Researcher: The target is a CVC domain-containing protein from Bacillota: MRDQIKDREYFNEFLQEEQARITRFSDKLANGEVKPERQLAVKTKIHDLKLGILTARYSRGDELSALEGEYAELLKSWGEVGELDNYNKNLKMISLGVLFEEDIVLAKETKAMLDAANIDDWLLGFLLNSWTGSGMDNKDVDLIFPKDFSLLQKVVLTHNRRESLQEYLSCWYREDCGCYEAHKSSQKIYYGYWSFEAGAVAKILNIDDTGMEHVPYYPYDLVHYK

The starting design is an 87-residue minibinder: GLSKKLLEQKNEIEKNIDEIFKEIESKEKDDKIDSLLILKGAFELVIDQVEDFIDLTPSDDEEAEEFLKKLKELLKITNEKLEEARQ

The two are predicted to dock like this:
């Protein structure tokens, strides 16, 4: 188990319920029962649900090589669902690509997709440049959301990287988690609190994370994968 | 029409939302942020449930579409208040 809040049985039930949702939507699409104007939204929902399943499987402690296979399928299908207006999803997808050290051909296709959409953001650019092996710098690009991500940018731009990383993680739950108090809900909506972007930055910079195995929100196992 | 659960949630929101926002606005910064984050999560959950209902039922449902539109408006207000509270 990687999650410190919920047990294996919770995640088993979460995964079963989410798979049932995916099956219901997939059957509706296959049977031509989704209104034409809603078809893209339903495909996007299925993609989002599968990303939540991947996250919950990580929380449950599943084997990283199996999760990489699942991620690769999500990455290949991401361009087909086409909507890049969700910054947090973009950040999570790109951060996972970095963490899994996913295939450079797919990384370059992903960068081209964001470039074509005119998404010009310092953090996404830093991650994409590192993942593609570009070596280009971002010095003329701003953060789209500086209130949320300036502390993470500080990790990249300063010399006290471990301390800055821990500072970002300490603020993550209230500022960046996107699922505040989900673990207390009577509904099964909690899939785990993971700052995959903090992990991606730590992996790129080869930050000394000795002793950080259990730091909240830090995806230690993915940082050390491969 | 809406499911029994969704109708109950709709009625609770319509009855209480103005008082909920008023109570939140009276709180100090940290408590206001916590309350707005909880409210944001609650709206996101109900939106997800209404979207499932709309996409998984065979008929058009004007009441469900109107409720979804209202929920998205309330979520927008919640996010604006959250941004203001954080400065």
């Amino acid at each position: 188990m990687r999650d410190q809040i919920k047990d294996r049985e919770y995640f088993n039930e979460f995964l079963q319920e989410e798979q049932a949702r995916i099956t219901r939507f997939s059957d509706k699409l296959a049977n031509g029962e989704v209104k034409p104007e809603r078809q893209l939204a339903v495909k996007t929902k299925i993609h989002d649900l599968k990303l939540g399943i991947l996250t919950a499987r990580y929380s449950r402690g599943d084997e990283l090589s199996a999760l990489e296979g699942e991620y690769a399928e999500l990455l290949k299908s991401w361009g087909e669902v086409g909507e890049l207006d969700n910054y947090n999803k973009n950040l999570k997808m790109i951060s996972l690509g970095v963490l899994f050290e996913e295939d450079i051909v797919l990384a370059k296709e992903t960068k081209a997709m964001l470039d074509a959409a005119n998404i010009d953001d310092w953090l996404l650019g830093f991650l994409l440049n590192s993942w593609t092996g570009s070596g280009m710098d971002n010095k003329d690009v701003d953060l789209i959301f500086p209130k949320d991500f300036s502390l993470l940018q500080k990790v990249v731009l300063t010399h006290n990287r471990r301390e800055s990383l821990q500072e970002y993680l300490s603020c993550w739950y209230r500022e960046d988690c996107g699922c505040y108090e989900a673990h207390k809900s009577s509904q099964k909506i909690y899939y785990g609190y993971w700052s995959f972007e903090a992990g991606a930055v730590a992996k790129i910079l080869n930050i000394d994370d000795t002793g950080m195995e259990h730091v909240p929100y830090y995806p230690y196992d993915l940082v050390h994968y491969k | 029409g809406l499911s029994k659960k969704l109708l109950e949630q709709k009625n609770e929101i319509e009855k209480n939302i103005d008082e909920i926002f008023k109570e939140i606005e009276s709180k100090e910064k940290d408590d206001k942020i916590d309350s707005l984050l909880i409210l944001k999560g609650a709206f996101e959950l109900v939106i997800d449930q209404v979207e499932d209902f709309i996409d998984l039922t065979p008929s058009d449902d004007e009441e469900a579409e109107e409720f979804l539109k209202k929920l998205k408006e309330l979520l927008k207000i919640t996010n604006e208040k959250l941004e203001e509270a954080r400065q």

How does it sit on the target?

Modeller: These structures and binding effects are model predictions, so experiments might show something different. The binder lies against the target mainly through helix 2. At one end, its Asp30, Asp34, Leu37 and Ile38 gather around target Arg174 and Tyr180. Midway, its Leu45 meets target Gln187. Further along, its Asp48, Asp52, Asp55 and Leu56 face a patch of arginines and lysines around target Phe25. Outside that helix, binder Asp60 pairs with target Lys35, and binder Arg86 with target Glu175.

Researcher: What does K81E do?

Modeller: Binder Lys81, in helix 3, has no lasting contact with the target. Predicted binding is unchanged. The glutamate finds no partner either, which probably explains why reversing the charge matters so little.

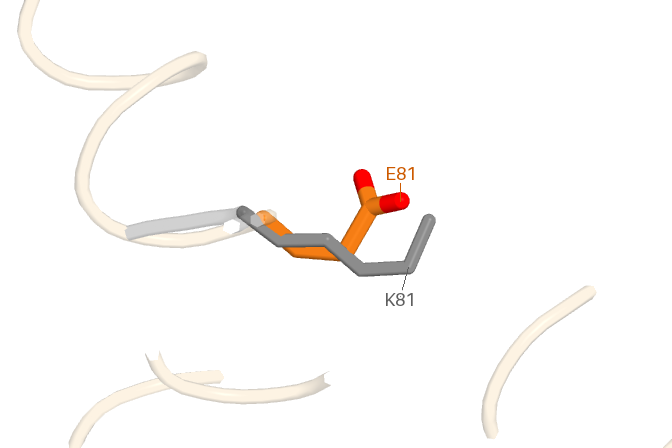
K81E, with the old side chain gray and the new one orange; target residues, blue in close-ups, are too distant to appear here. Only one of the repeated predictions is pictured each time, with dashes for its possible hydrogen bonds; the text follows the consensus of the predictions, so the two can differ.

Researcher: And L45S, in helix 2?

Modeller: Leu45 rests against target Gln187. This substitution is predicted to diminish binding. Serine hardly reaches the glutamine, so the likely cost is lost packing in the middle of the interface.

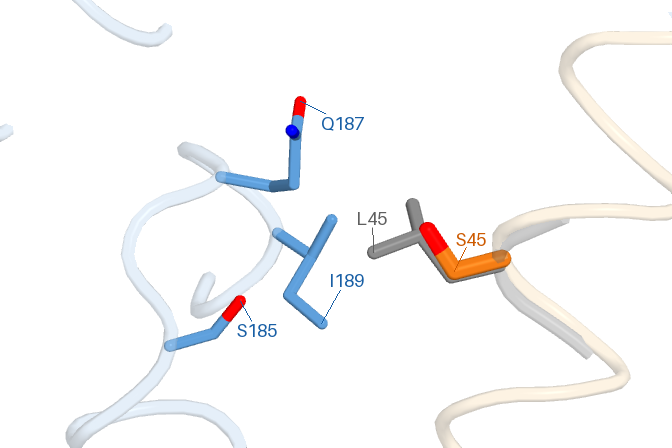
L45S with target Ser185, Gln187 and Ile189.

Researcher: How does D52M fare?

Modeller: Asp52, in helix 2, forms salt bridges with target Arg21 and Lys45 and lies against Phe25. Predicted binding is greatly reduced. Methionine still touches Arg21 and Phe25, but cannot pair with a positive charge. That loss seems to outweigh a new salt bridge between binder Glu83 and target Lys147.

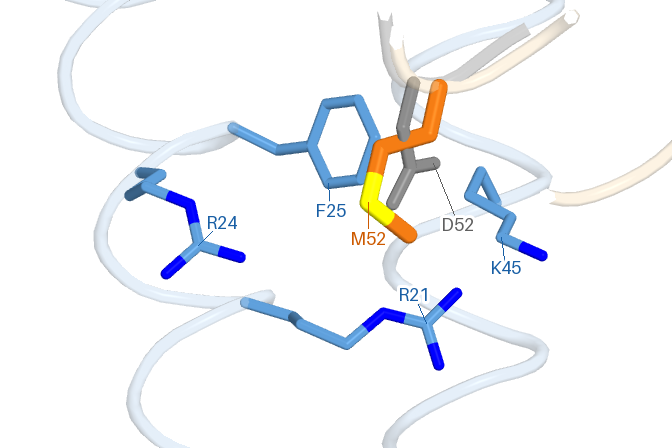
D52M with target Arg21, Arg24, Phe25 and Lys45.

Researcher: What about D30W?

Modeller: Asp30, early in helix 2, holds target Arg174 through a salt bridge and a backbone hydrogen bond. The substitution is predicted to be tolerated, without a gain. Tryptophan lies against the arginine instead, and that packing may make up for the lost polar contacts.

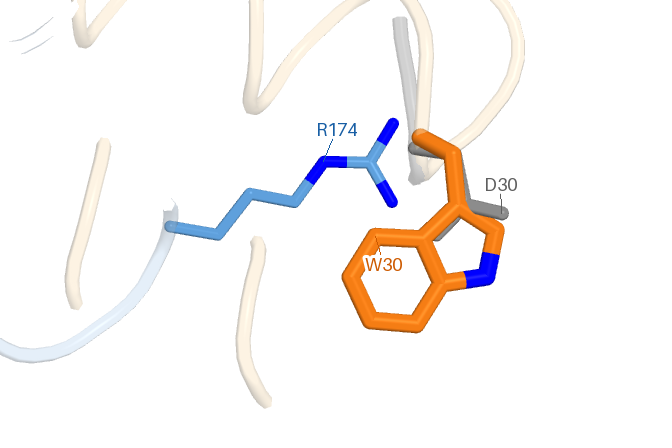
D30W beside target Arg174.

Researcher: And E44Q?

Modeller: Glu44, in helix 2, only grazes target Gly178. The mutant comes out level in the prediction. Glutamine makes the same glancing contact, suggesting that the charge here contributes little.

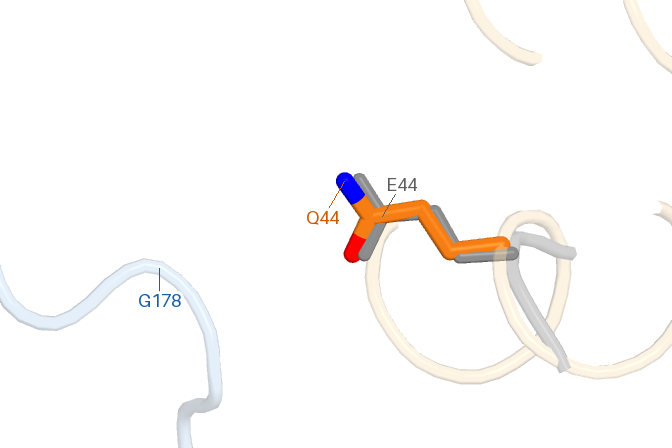
E44Q near target Gly178.

Researcher: What happens with D52K?

Modeller: This replaces the aspartate that bridges target Arg21 and Lys45 beside Phe25. It is predicted to be severely damaging. The binder cannot be placed reliably, so there are no new contacts to describe. A positive lysine would plausibly be repelled by this basic patch.

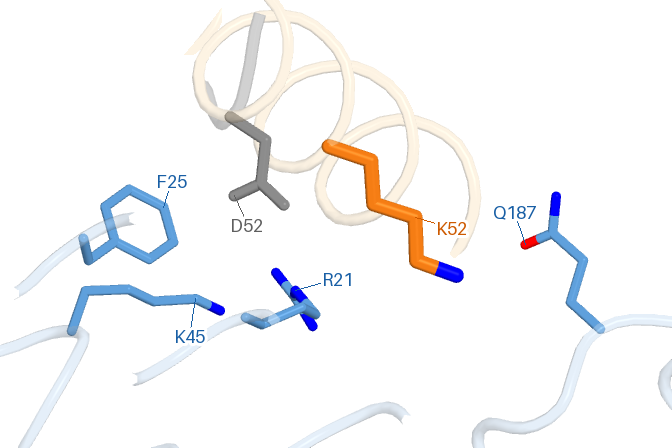
D52K with target Arg21, Phe25, Lys45 and Gln187.

Researcher: How about L56V/R86K?

Modeller: Leu56, in helix 2, contacts target Arg24, Phe25 and Lys28, with a backbone hydrogen bond to that lysine. Arg86, in helix 3, pairs with target Glu175 and hydrogen-bonds to the backbone of Arg174. The mutant comes out behind in the prediction, so the starting design is still the running best. Valine keeps Phe25 and Lys28 but loses Arg24, lysine keeps the salt bridge, and both hydrogen bonds disappear. Either substitution, or both, could be responsible.

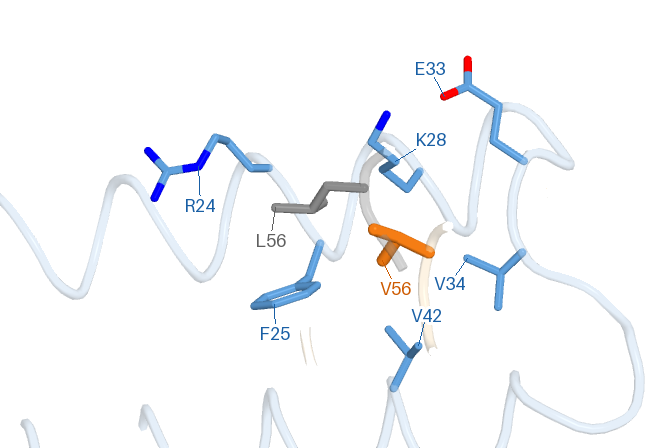
L56V with nearby target residues, including Arg24, Phe25 and Lys28.

Researcher: What does D61S do?

Modeller: Asp61, at the start of helix 3, makes no consistent contact with the target. The substitution is predicted to boost binding, and this mutant becomes the running best. Serine hydrogen-bonds to target Lys35, which gives up its salt bridge with binder Asp60. The small hydroxyl group may suit that spot, although this exchange of contacts does not by itself explain the gain.

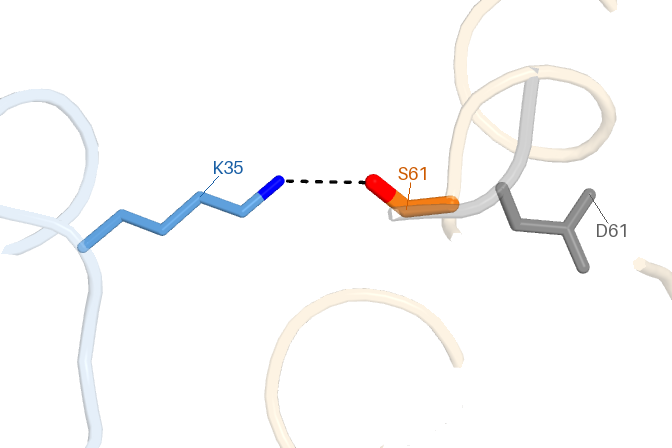
D61S beside target Lys35.

Researcher: With Ser61 carried forward, what about L37K?

Modeller: In the running best, Leu37 of helix 2 leans on target Tyr180. Predicted binding is unchanged, and leucine stays. Lysine still lies against the tyrosine, presumably using its hydrocarbon stem, and hydrogen-bonds to the backbone of target Arg174. Binder Asp30 and Arg86 lose their hydrogen bonds to that residue, while Arg86 gains a salt bridge with target Asp148, so the changes may cancel.

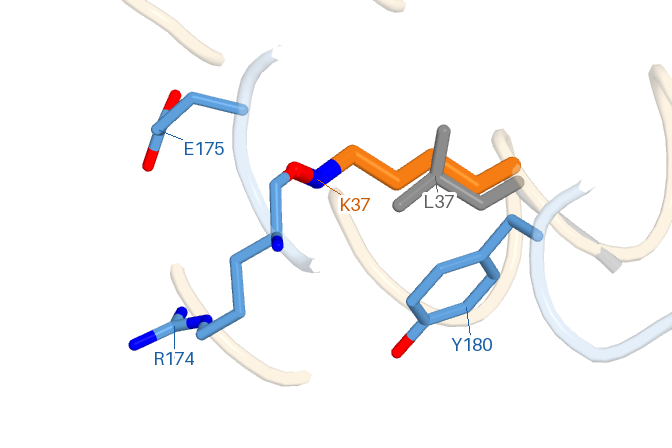
L37K with target Arg174, Glu175 and Tyr180.

Researcher: And next door, I38L?

Modeller: Ile38 also sits against target Tyr180. The swap is predicted to be tolerated, but is not kept. Leucine preserves that contact and also reaches target Glu181. These equally sized hydrophobic side chains appear interchangeable here.

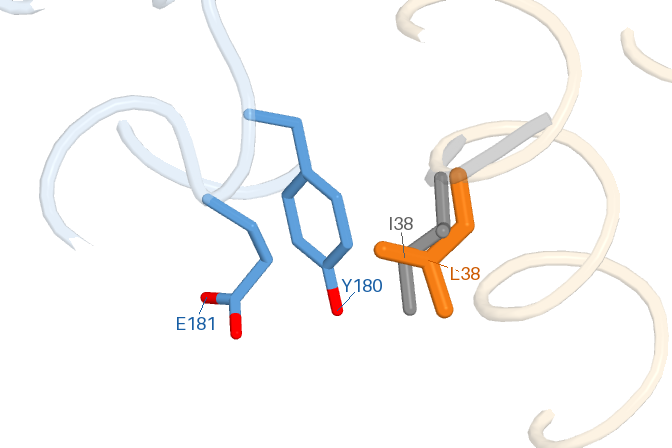
I38L with target Tyr180 and Glu181.

Researcher: How does D48W/L56A fare?

Modeller: Both are in helix 2, where Asp48 forms salt bridges with target Arg21 and Lys45, and Leu56 covers target Arg24 and Phe25. The mutant comes out far behind in the prediction. No dependable bound arrangement emerges. Tryptophan removes a charge and adds bulk, while alanine removes packing surface. Either could hurt, and their effects cannot be separated.

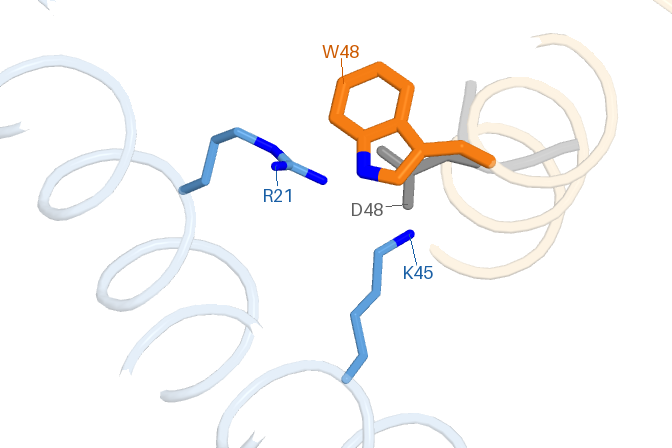
D48W with target Arg21 and Lys45.

Researcher: What about L45F?

Modeller: Leu45 still rests on target Gln187. Predicted binding is reduced. Phenylalanine touches both Gln187 and target Ile189, so lost contact is not the explanation. Since serine also falls behind, the site may prefer the intermediate size and aliphatic shape of leucine.

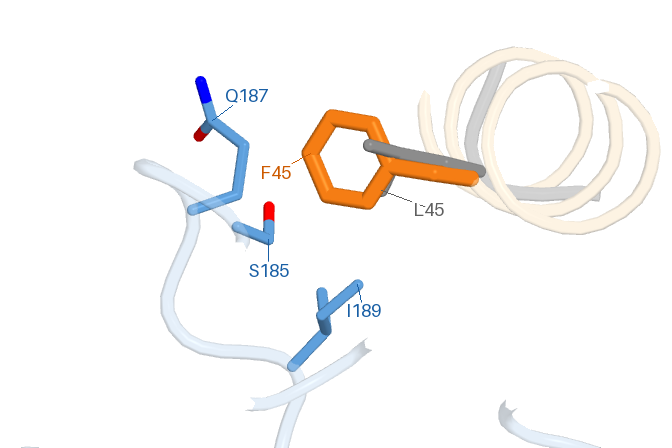
L45F with target Ser185, Gln187 and Ile189.

Researcher: And D52E?

Modeller: Asp52 pairs with target Arg21 and Lys45 and touches Phe25, as before. This substitution is predicted to be advantageous and joins D61S in the running best. Glutamate keeps Arg21 and Phe25, but bridges to target Arg24 in place of Lys45. Binder Gln49 also gains a hydrogen bond to target Gln187, and binder Leu56 settles against target Lys28. Taken with methionine and lysine, this suggests that the position needs a negative charge, and that an extra methylene places it better.

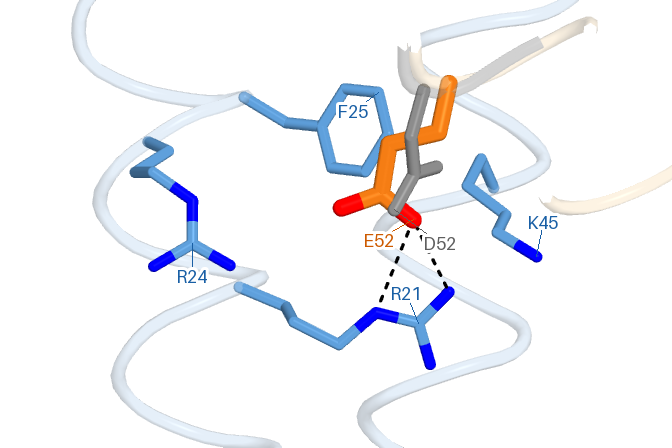
D52E with target Arg21, Arg24, Phe25 and Lys45.

Researcher: What does S35A do?

Modeller: Ser35 is in helix 2 but has no regular partner on the target. Predicted binding is unchanged, so serine remains. Alanine does not engage the target either, which probably accounts for the result.

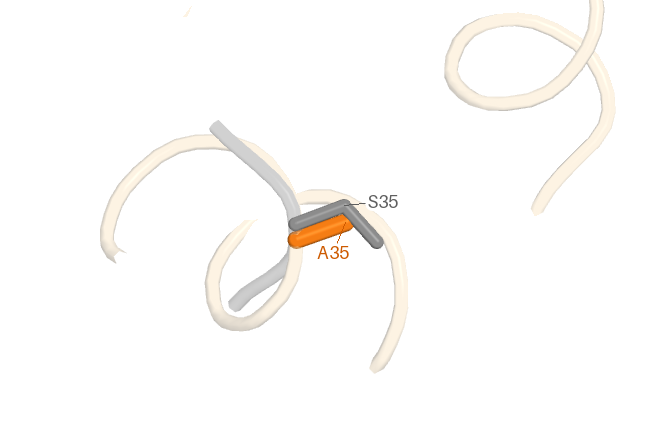
S35A, with no target residue near enough to show.

Researcher: How about I33W/E51Y?

Modeller: Both lie in helix 2, with Ile33 just brushing target Arg174 and Glu51 scarcely reaching target Arg38. Predicted binding is improved, and both enter the running best. Tryptophan hydrogen-bonds to the backbone of Arg174, and tyrosine lies against Arg38, as aromatic rings often do with arginine. Binder Arg86 shifts its hydrogen bond from the backbone of target Arg174 to that of Lys147, while binder Glu65 loses a salt bridge to target Lys35. The larger side chains may close gaps at the interface, but neither can be credited alone.

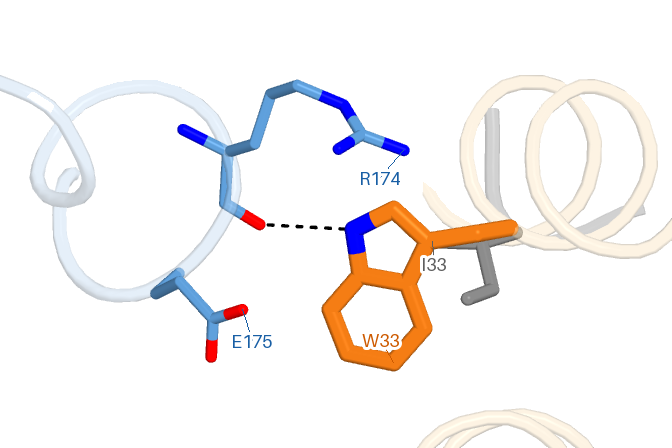
I33W with target Arg174 and Glu175.

Researcher: And W33F?

Modeller: Trp33 makes that hydrogen bond to the backbone of target Arg174. The mutant comes out level in the prediction, and tryptophan is retained. Phenylalanine has no ring NH to donate and rests against the arginine instead, so the bond seems dispensable when another ring supplies packing.

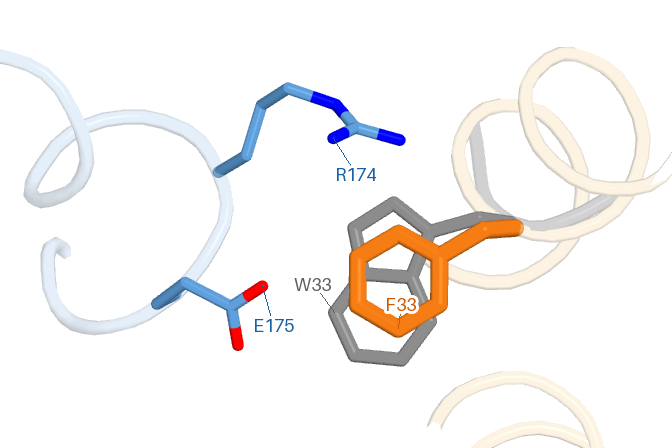
W33F with target Arg174 and Glu175.

Researcher: Which design is best overall?

Modeller: The one carrying I33W/E51Y/D52E/D61S. Its predicted binding is greatly improved over the start, and its interface is modelled with confidence. Its sequence is: GLSKKLLEQKNEIEKNIDEIFKEIESKEKDDKWDSLLILKGAFELVIDQVYEFIDLTPSDSEEAEEFLKKLKELLKITNEKLEEARQ

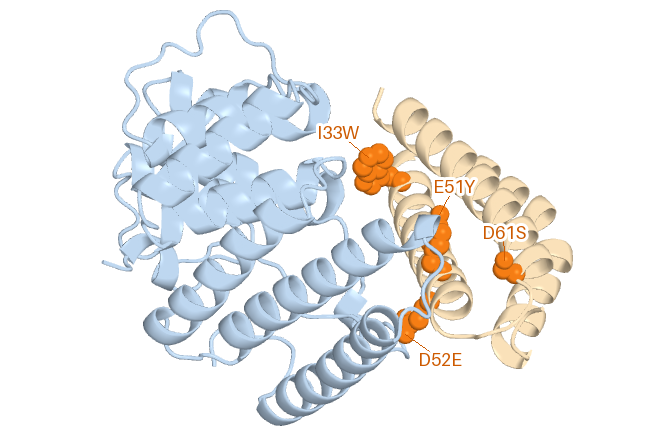
The whole final complex, with the target pale blue, the binder pale orange and the side chains that differ from the start as orange spheres.

Researcher: So what does this target want from a binder?

Modeller: The predictions favor a helix that presents acids to the basic patch around target Phe25. The clearest case is binder position 52, where glutamate does best, pairing with target Arg21 and Arg24. Binder Asp48 and Asp55 add salt bridges and Leu56 adds packing, although Asp55 is never varied and the other two change only in double mutants. Leucine is preferred at binder position 45, against target Gln187 and Ile189.

Around target Arg174 and Tyr180, the modelled interface uses binder Asp34 for polar contacts and side chains with hydrocarbon surface at 37 and 38, while binder Arg86 pairs with target Asp148 and Glu175. The predictions also favor serine at binder position 61, facing target Lys35, and aromatic residues at 33 and 51 taken together. Binder positions 30, 35, 44 and 81 accept the substitutions tried without benefit.

They argue against methionine or lysine at binder position 52, a much smaller or bulkier residue at 45, and shrinking Leu56 while also replacing Asp48 or Arg86.